The target is the toxin HigB-2 from Gammaproteobacteria.

Target sequence: MFTFIELEGFRKRRADLMEDDDFSAMQEALIVNPELGNVIQGTGGFRKLRWAREGTGKSGGVRVIYYNRSQVTGRLYLALIYAKNEADNITNDQKNQLKQVSERLK

Starting minibinder sequence: MEFRLERVEIEKDSDTGYNGINLYLSNEERSHFVSLNIPSSYPNLEAAARRIAAAFRKARTEREIIETAERLAEGYGAVIQMYSRIPRSALRR

All structures and effects on binding described here come from computational prediction, so they are plausible estimates rather than measurements.

What does the double mutation D13->Q/S14->Q do to the starting design? It ranks lower, so the starting design remains the baseline. In this binder loop, D13 forms salt bridges with target K48 and R50, while S14 hydrogen-bonds to target N89. The variant cannot be placed reliably on the target. Losing a negative charge beside basic residues is a likely cause, though the two mutations are not tested separately.

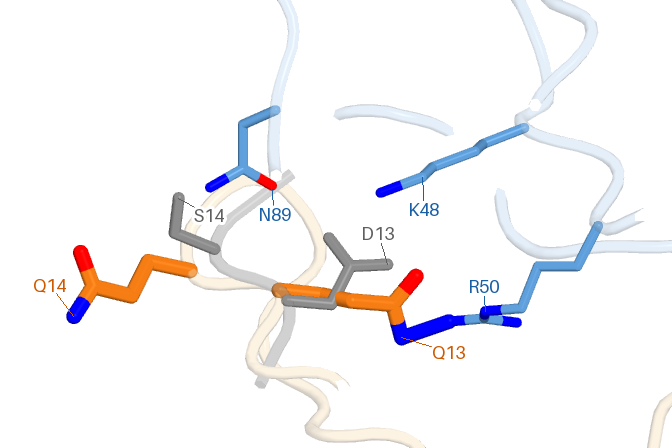
D13->Q/S14->Q near target K48, R50 and N89, with old side chains in gray, new ones in orange and target residues in blue. Throughout, dashed lines are the polar contacts of just the one model drawn; the discussion ignores those that don't recur across predictions.

How does P87->K, in another binder loop, fare? It is predicted to be tolerated, and the baseline stays. Proline and lysine alike only graze target E54, so the added positive charge finds no salt bridge. Elsewhere, the backbone of binder S14 loses its hydrogen bond to target N89 at no evident cost.

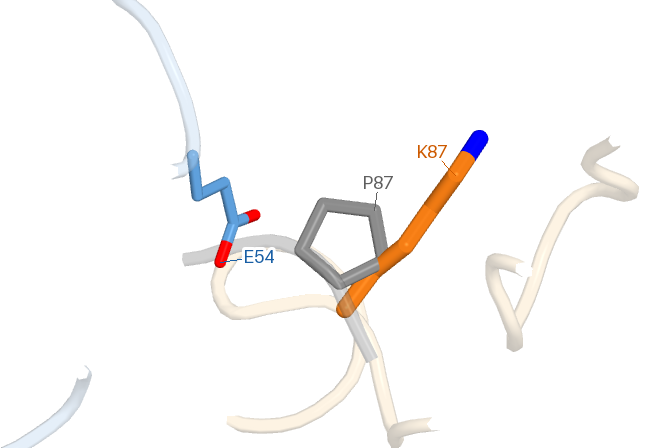
P87->K beside target E54.

What comes of pairing D15->A/N22->D? The variant ranks level with the baseline and is not kept. Binder loop residue D15 rests against target I40 and N89, forms salt bridges with target K48 and K95, and hydrogen-bonds to the backbone of target I90. Alanine retains only a backbone-to-backbone bond with target Q41, and neighboring binder S14 lets go of target N89. On the binder's second strand, however, D22 turns a marginal contact with target R50 into a salt bridge, and binder E11 gains one with target K48. These gains may offset the losses.

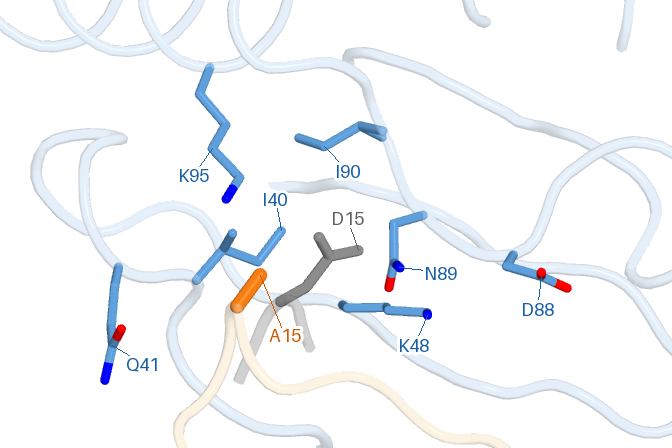
D15->A among target I40, Q41, K48, D88, N89, I90 and K95.

Where does N37->Q/A53->E land? It underperforms in silico and is dropped. N37, on the binder's third strand, hydrogen-bonds to target N38 and R50, whereas A53, in the binder's first helix, has no consistent contact with the target. The variant's binding arrangement is uncertain. Location makes position 37 the likelier cause, but this step alone cannot establish that.

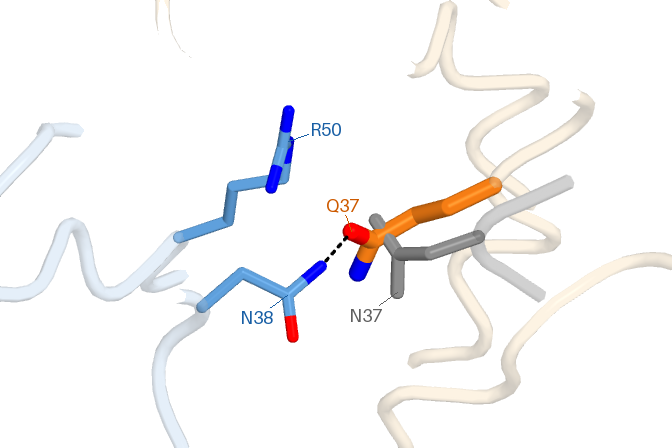
N37->Q with target N38 and R50.

And what does N37->Q do by itself? It too is inferior by the score, leaving the baseline unchanged. Glutamine offers the same amide as asparagine on a chain one carbon longer, yet no dependable complex is predicted. The extra reach probably fits poorly against target N38 and R50, a reminder that a conservative mutation can still upset hydrogen-bond geometry.

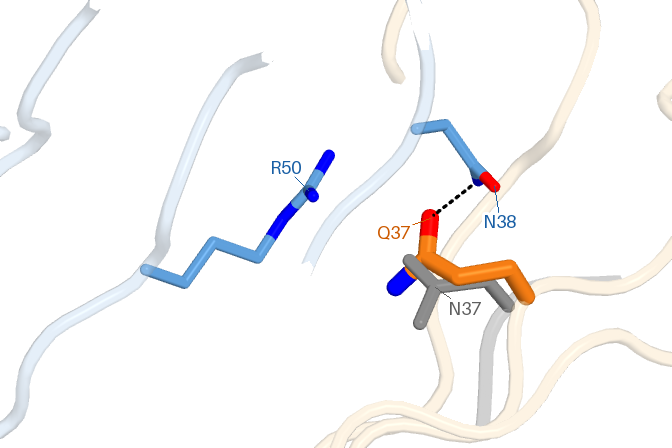
N37->Q next to target N38 and R50.

How does the binder respond to T16->K/F33->A? The pair is predicted to be damaging and is discarded. Binder loop residue T16 lies against target N38 and K48, and F33 on the third strand covers target R50 and A52. The variant has no trustworthy placement. Lysine may be repelled by target K48, and alanine gives up an aromatic packing surface, so either could be responsible.

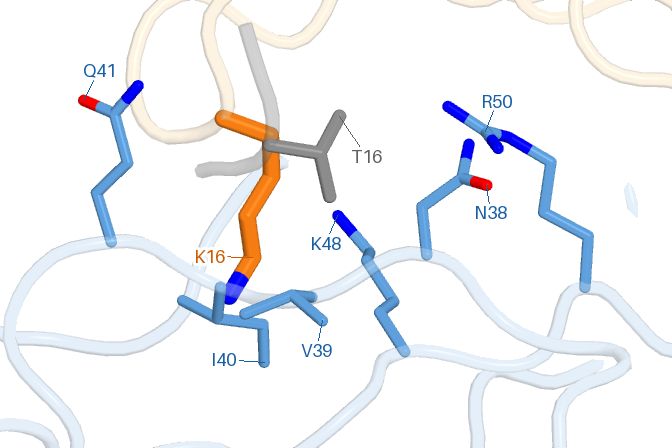
T16->K, with the variant laid onto the earlier design's pose, near target N38, V39, I40, Q41, K48 and R50.

What about F33->V/N37->Y, both on the binder's third strand? This step ranks lower, and the baseline holds. Both original side chains contact target R50, F33 by packing and N37 by hydrogen bonding, and the prediction cannot settle where the variant sits. Valine may be too small to replace the ring, or tyrosine too bulky for the asparagine's site.

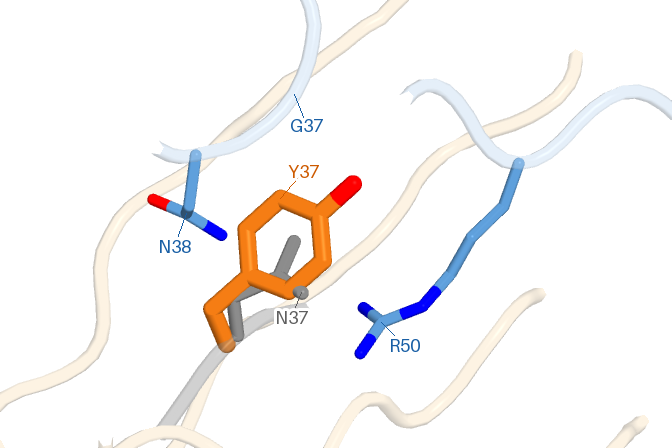
N37->Y near target G37, N38 and R50.

What is the effect of Y83->W on the binder's fourth strand? The ranking is essentially unchanged, so tyrosine stays. Y83 leans on target W51 and hydrogen-bonds to the backbone of target A52. Tryptophan gives up that bond but packs against both residues, which suggests that either aromatic side chain suits this patch.

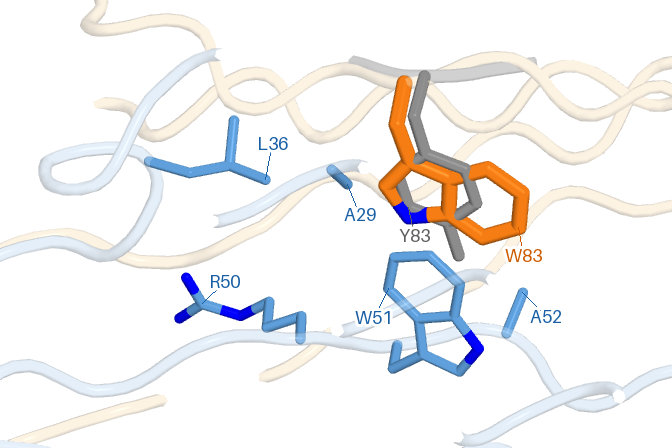
Y83->W with target A29, L36, R50, W51 and A52.

How does E11->K, on the binder's first strand, compare with the baseline? It underperforms in silico and is set aside. E11 makes salt bridges with target R50 and R63 and also lies against target K84. With lysine there, no reliable arrangement emerges, presumably because a positive charge now faces a cluster of positive charges.

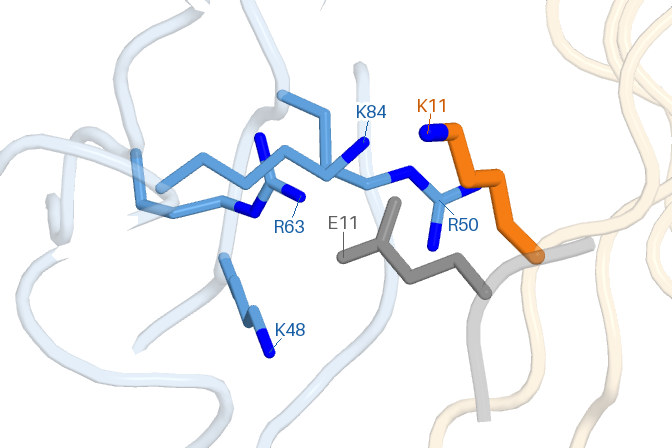
E11->K among target K48, R50, R63 and K84.

What follows from S35->A on the binder's third strand? It scores on a par with the baseline and is not adopted. Serine only brushes target R50, and alanine does the same, so the hydroxyl seems to contribute little in this design. The backbone bond from binder S14 to target N89 again disappears without apparent penalty.

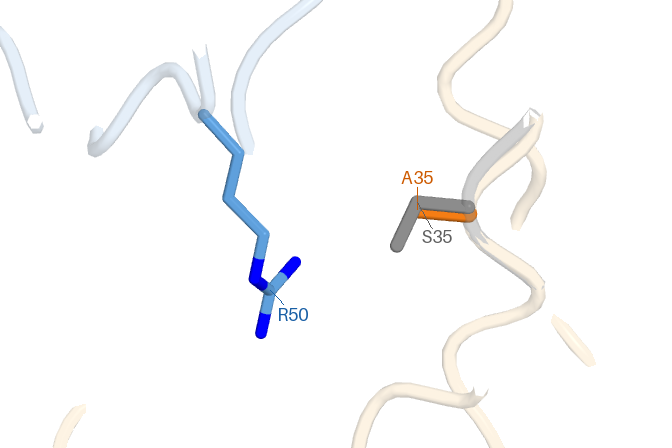
S35->A beside target R50.

Where does M82->A, on the binder's fourth strand, rank? It is superior by the score and becomes the new baseline. Methionine and alanine both make only glancing contact with target L36, so the contacts do not explain the gain.

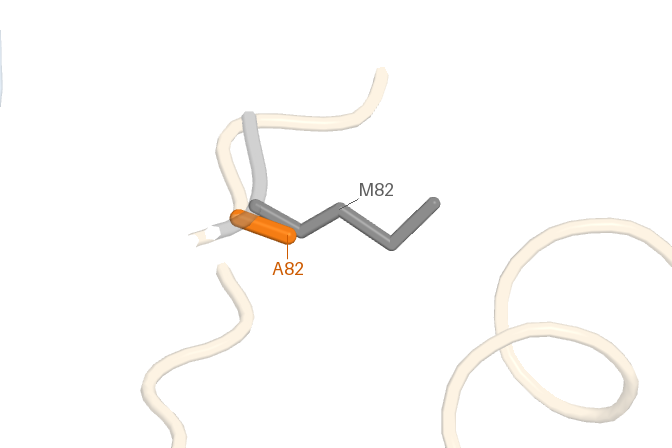
M82->A, with no target residue close enough to be drawn.

With A82 in place, what does S14->P/N37->G do? It ranks far lower and is rejected. In the baseline, the backbone of binder S14 hydrogen-bonds to target N89, and binder N37 bonds to target R50. The variant yields no convincing complex. Proline removes a backbone NH and constrains the loop, while glycine removes the side chain and may loosen the strand. Their shares of the drop are unknown.

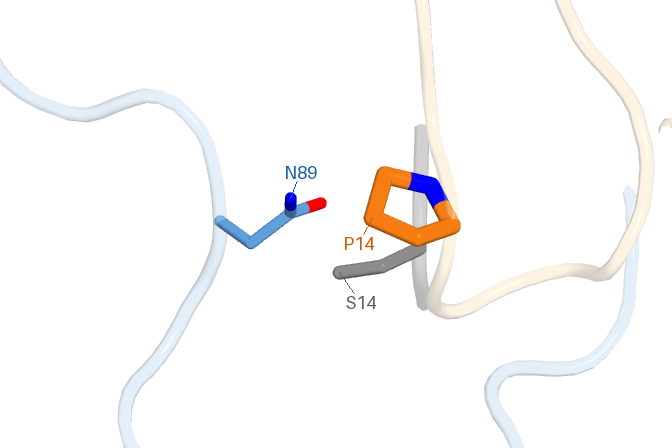
S14->P next to target N89.

How does the loop mutation D15->H turn out? It is predicted to be damaging, so the binder keeps D15. Histidine still touches target N89 and bonds to the backbone of target I90. However, the salt bridges to target K48 and K95 give way to packing and a hydrogen bond with K95, and the contacts with target I40 and Q41 vanish. The tolerated alanine variant also lacks this charge, but it keeps the Q41 backbone bond and adds an acid at binder position 22, which may account for the difference.

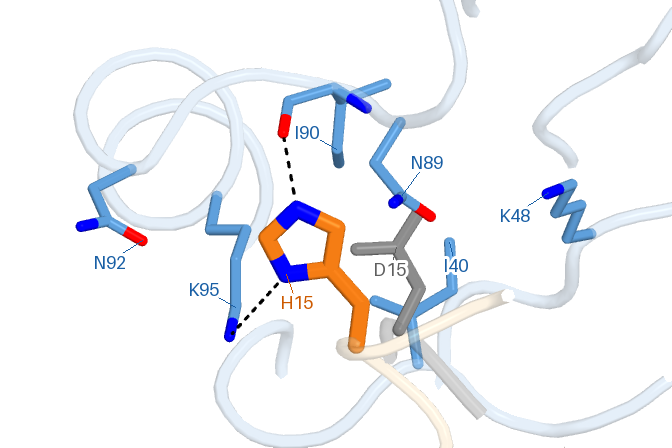
D15->H among target I40, K48, N89, I90, N92 and K95.

What happens with E11->D? It is predicted to be tolerated, and the baseline keeps E11. The shorter acid preserves the salt bridges with target R50 and R63 and adds a backbone hydrogen bond to R50. Other contacts shift both ways: binder Y18 meets target N38, for instance, while binder D15 loses its bond to target I90. Taken with the lysine result, this suggests that charge matters more than length here.

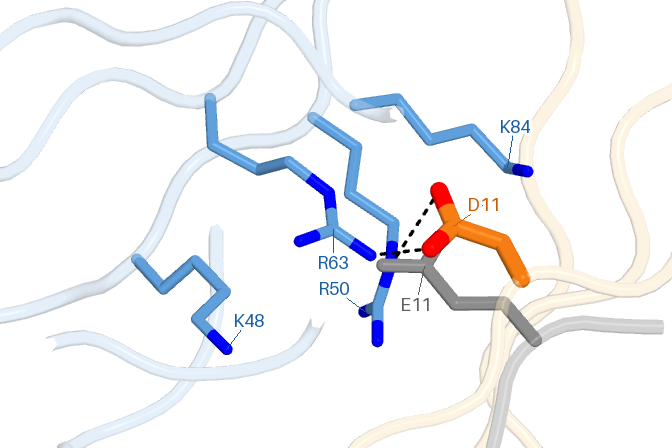
E11->D with target K48, R50, R63 and K84.

How does R7->W, on the binder's first strand, fare? It outperforms the baseline in silico and is carried forward alongside A82. Arginine lies against target K58 and hydrogen-bonds to its backbone. Tryptophan trades that bond for broader packing across target A52, G57 and K58. The large ring probably suits this loop surface, and removing a positive charge near the lysine may also help. Elsewhere, binder Y83 and R85 gain contact with target A29 and A25, respectively, although R85 loses its bond to the backbone of target A52.

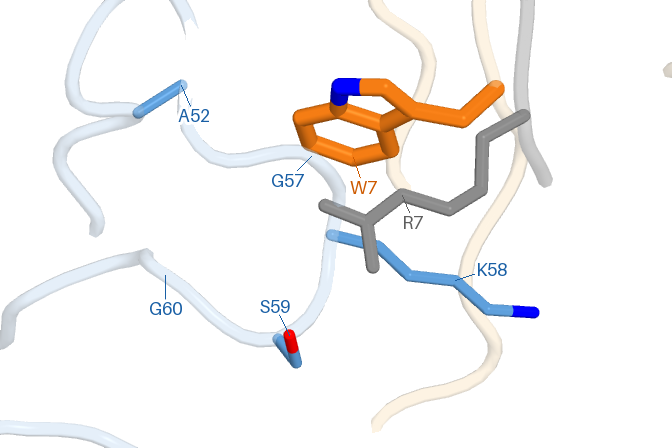
R7->W near target A52, G57, K58, S59 and G60.

What does P87->K do in this new background? Once more it ranks about the same, and proline is retained. The lysine now packs against target E54, which proline only skims, and binder R88 gains packing with target D21. Closer contact evidently does not guarantee a higher rank.

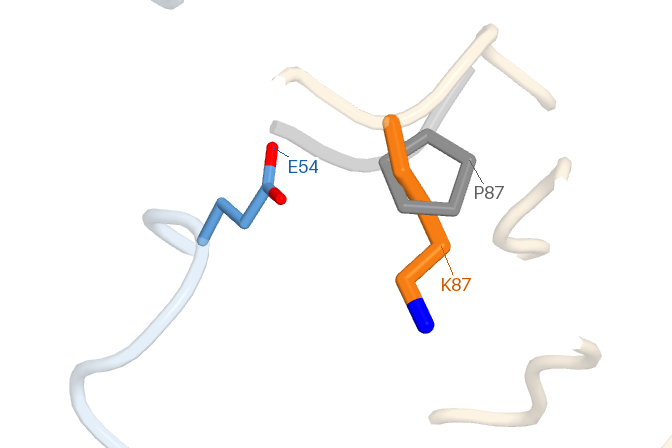
P87->K with target E54.

What results from E9->W/S14->Y? The variant is far inferior by the score, and the baseline stands. E9, on the binder's first strand, forms salt bridges with target R63 and K84, whereas tryptophan keeps only the packing against target K58. Nearby binder W7 also loses its contacts with target A52 and K58. In the binder loop, Y14 retains the backbone bond to target N89 but replaces serine's side-chain bond with packing. Lost charge pairing and crowding between the tryptophans are plausible causes, though a cost from Y14 cannot be excluded.

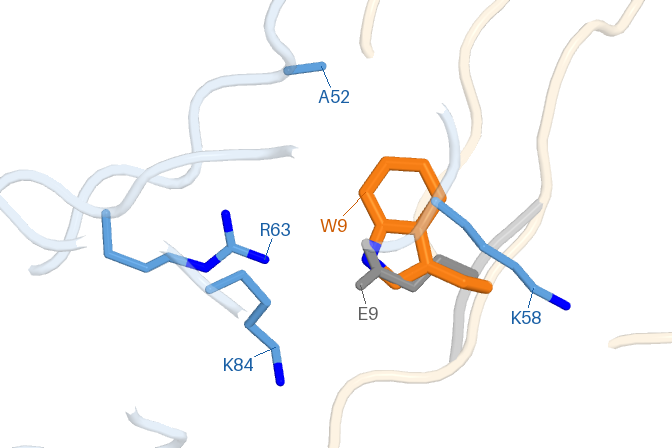
E9->W among target A52, K58, R63 and K84.

Where does N37->D/R88->P land? It ranks higher and becomes the baseline. Binder D37 keeps the hydrogen bond to target N38 and turns the one to target R50 into a salt bridge, adding charge without glutamine's extra length. In the binder's third helix, P88 surrenders arginine's salt bridges with target E19, D21 and D22 and its backbone bond to target E54, but still rests against E54. Binder P87 and S89 now engage E54 too, and binder S35 bonds to target R50, while some contacts lapse, including that of binder F33 with target A52. The new salt bridge is an appealing explanation, but neither mutation is tested alone.

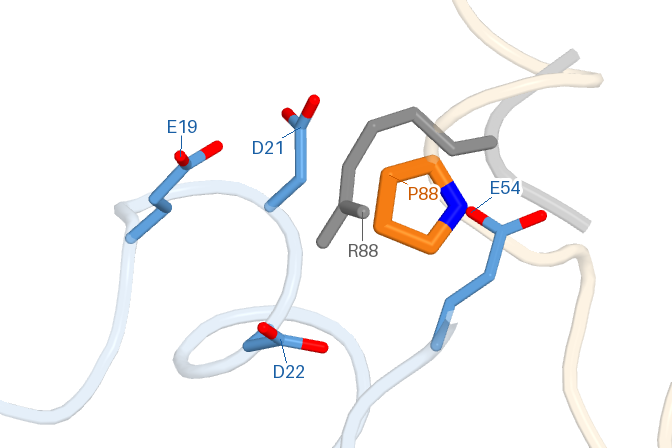
R88->P near target E19, D21, D22 and E54.

The best design overall carries R7->W/N37->D/M82->A/R88->P. It ranks far higher than the start, and its interface is predicted with confidence.

Final sequence: MEFRLEWVEIEKDSDTGYNGINLYLSNEERSHFVSLDIPSSYPNLEAAARRIAAAFRKARTEREIIETAERLAEGYGAVIQAYSRIPPSALRR

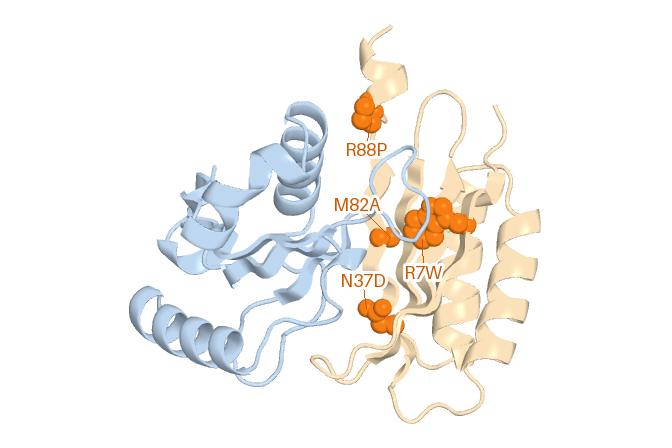
The whole final complex, with the target in pale blue, the binder in pale orange and the side chains that differ from the start as orange spheres.

Against HigB-2, the predictions favor a binder that presents acidic side chains to the target's basic K48, R50, R63, K84 and K95. Binder E9, E11, D13, D15 and D37 fill that role, with either acid serving at position 11 and a short one appearing to suit position 37. Aromatic packing complements these charges: binder W7 lies across target A52, G57 and K58, binder F33 covers target R50, and tyrosine or tryptophan at position 83 meets target W51. Alanine is favored over methionine at position 82 for reasons the contacts leave open, and proline at 88 is supported only together with D37. Alanine at 35 and lysine at 87 make little difference in the backgrounds tried.

The predictions disfavor lysine at binder position 11, histidine at 15 and glutamine at 37. With less certainty, because the evidence comes from paired mutations, they also argue against removing the acids at 9 and 13, replacing S14, putting lysine at 16, shrinking F33, or placing tyrosine or glycine at 37.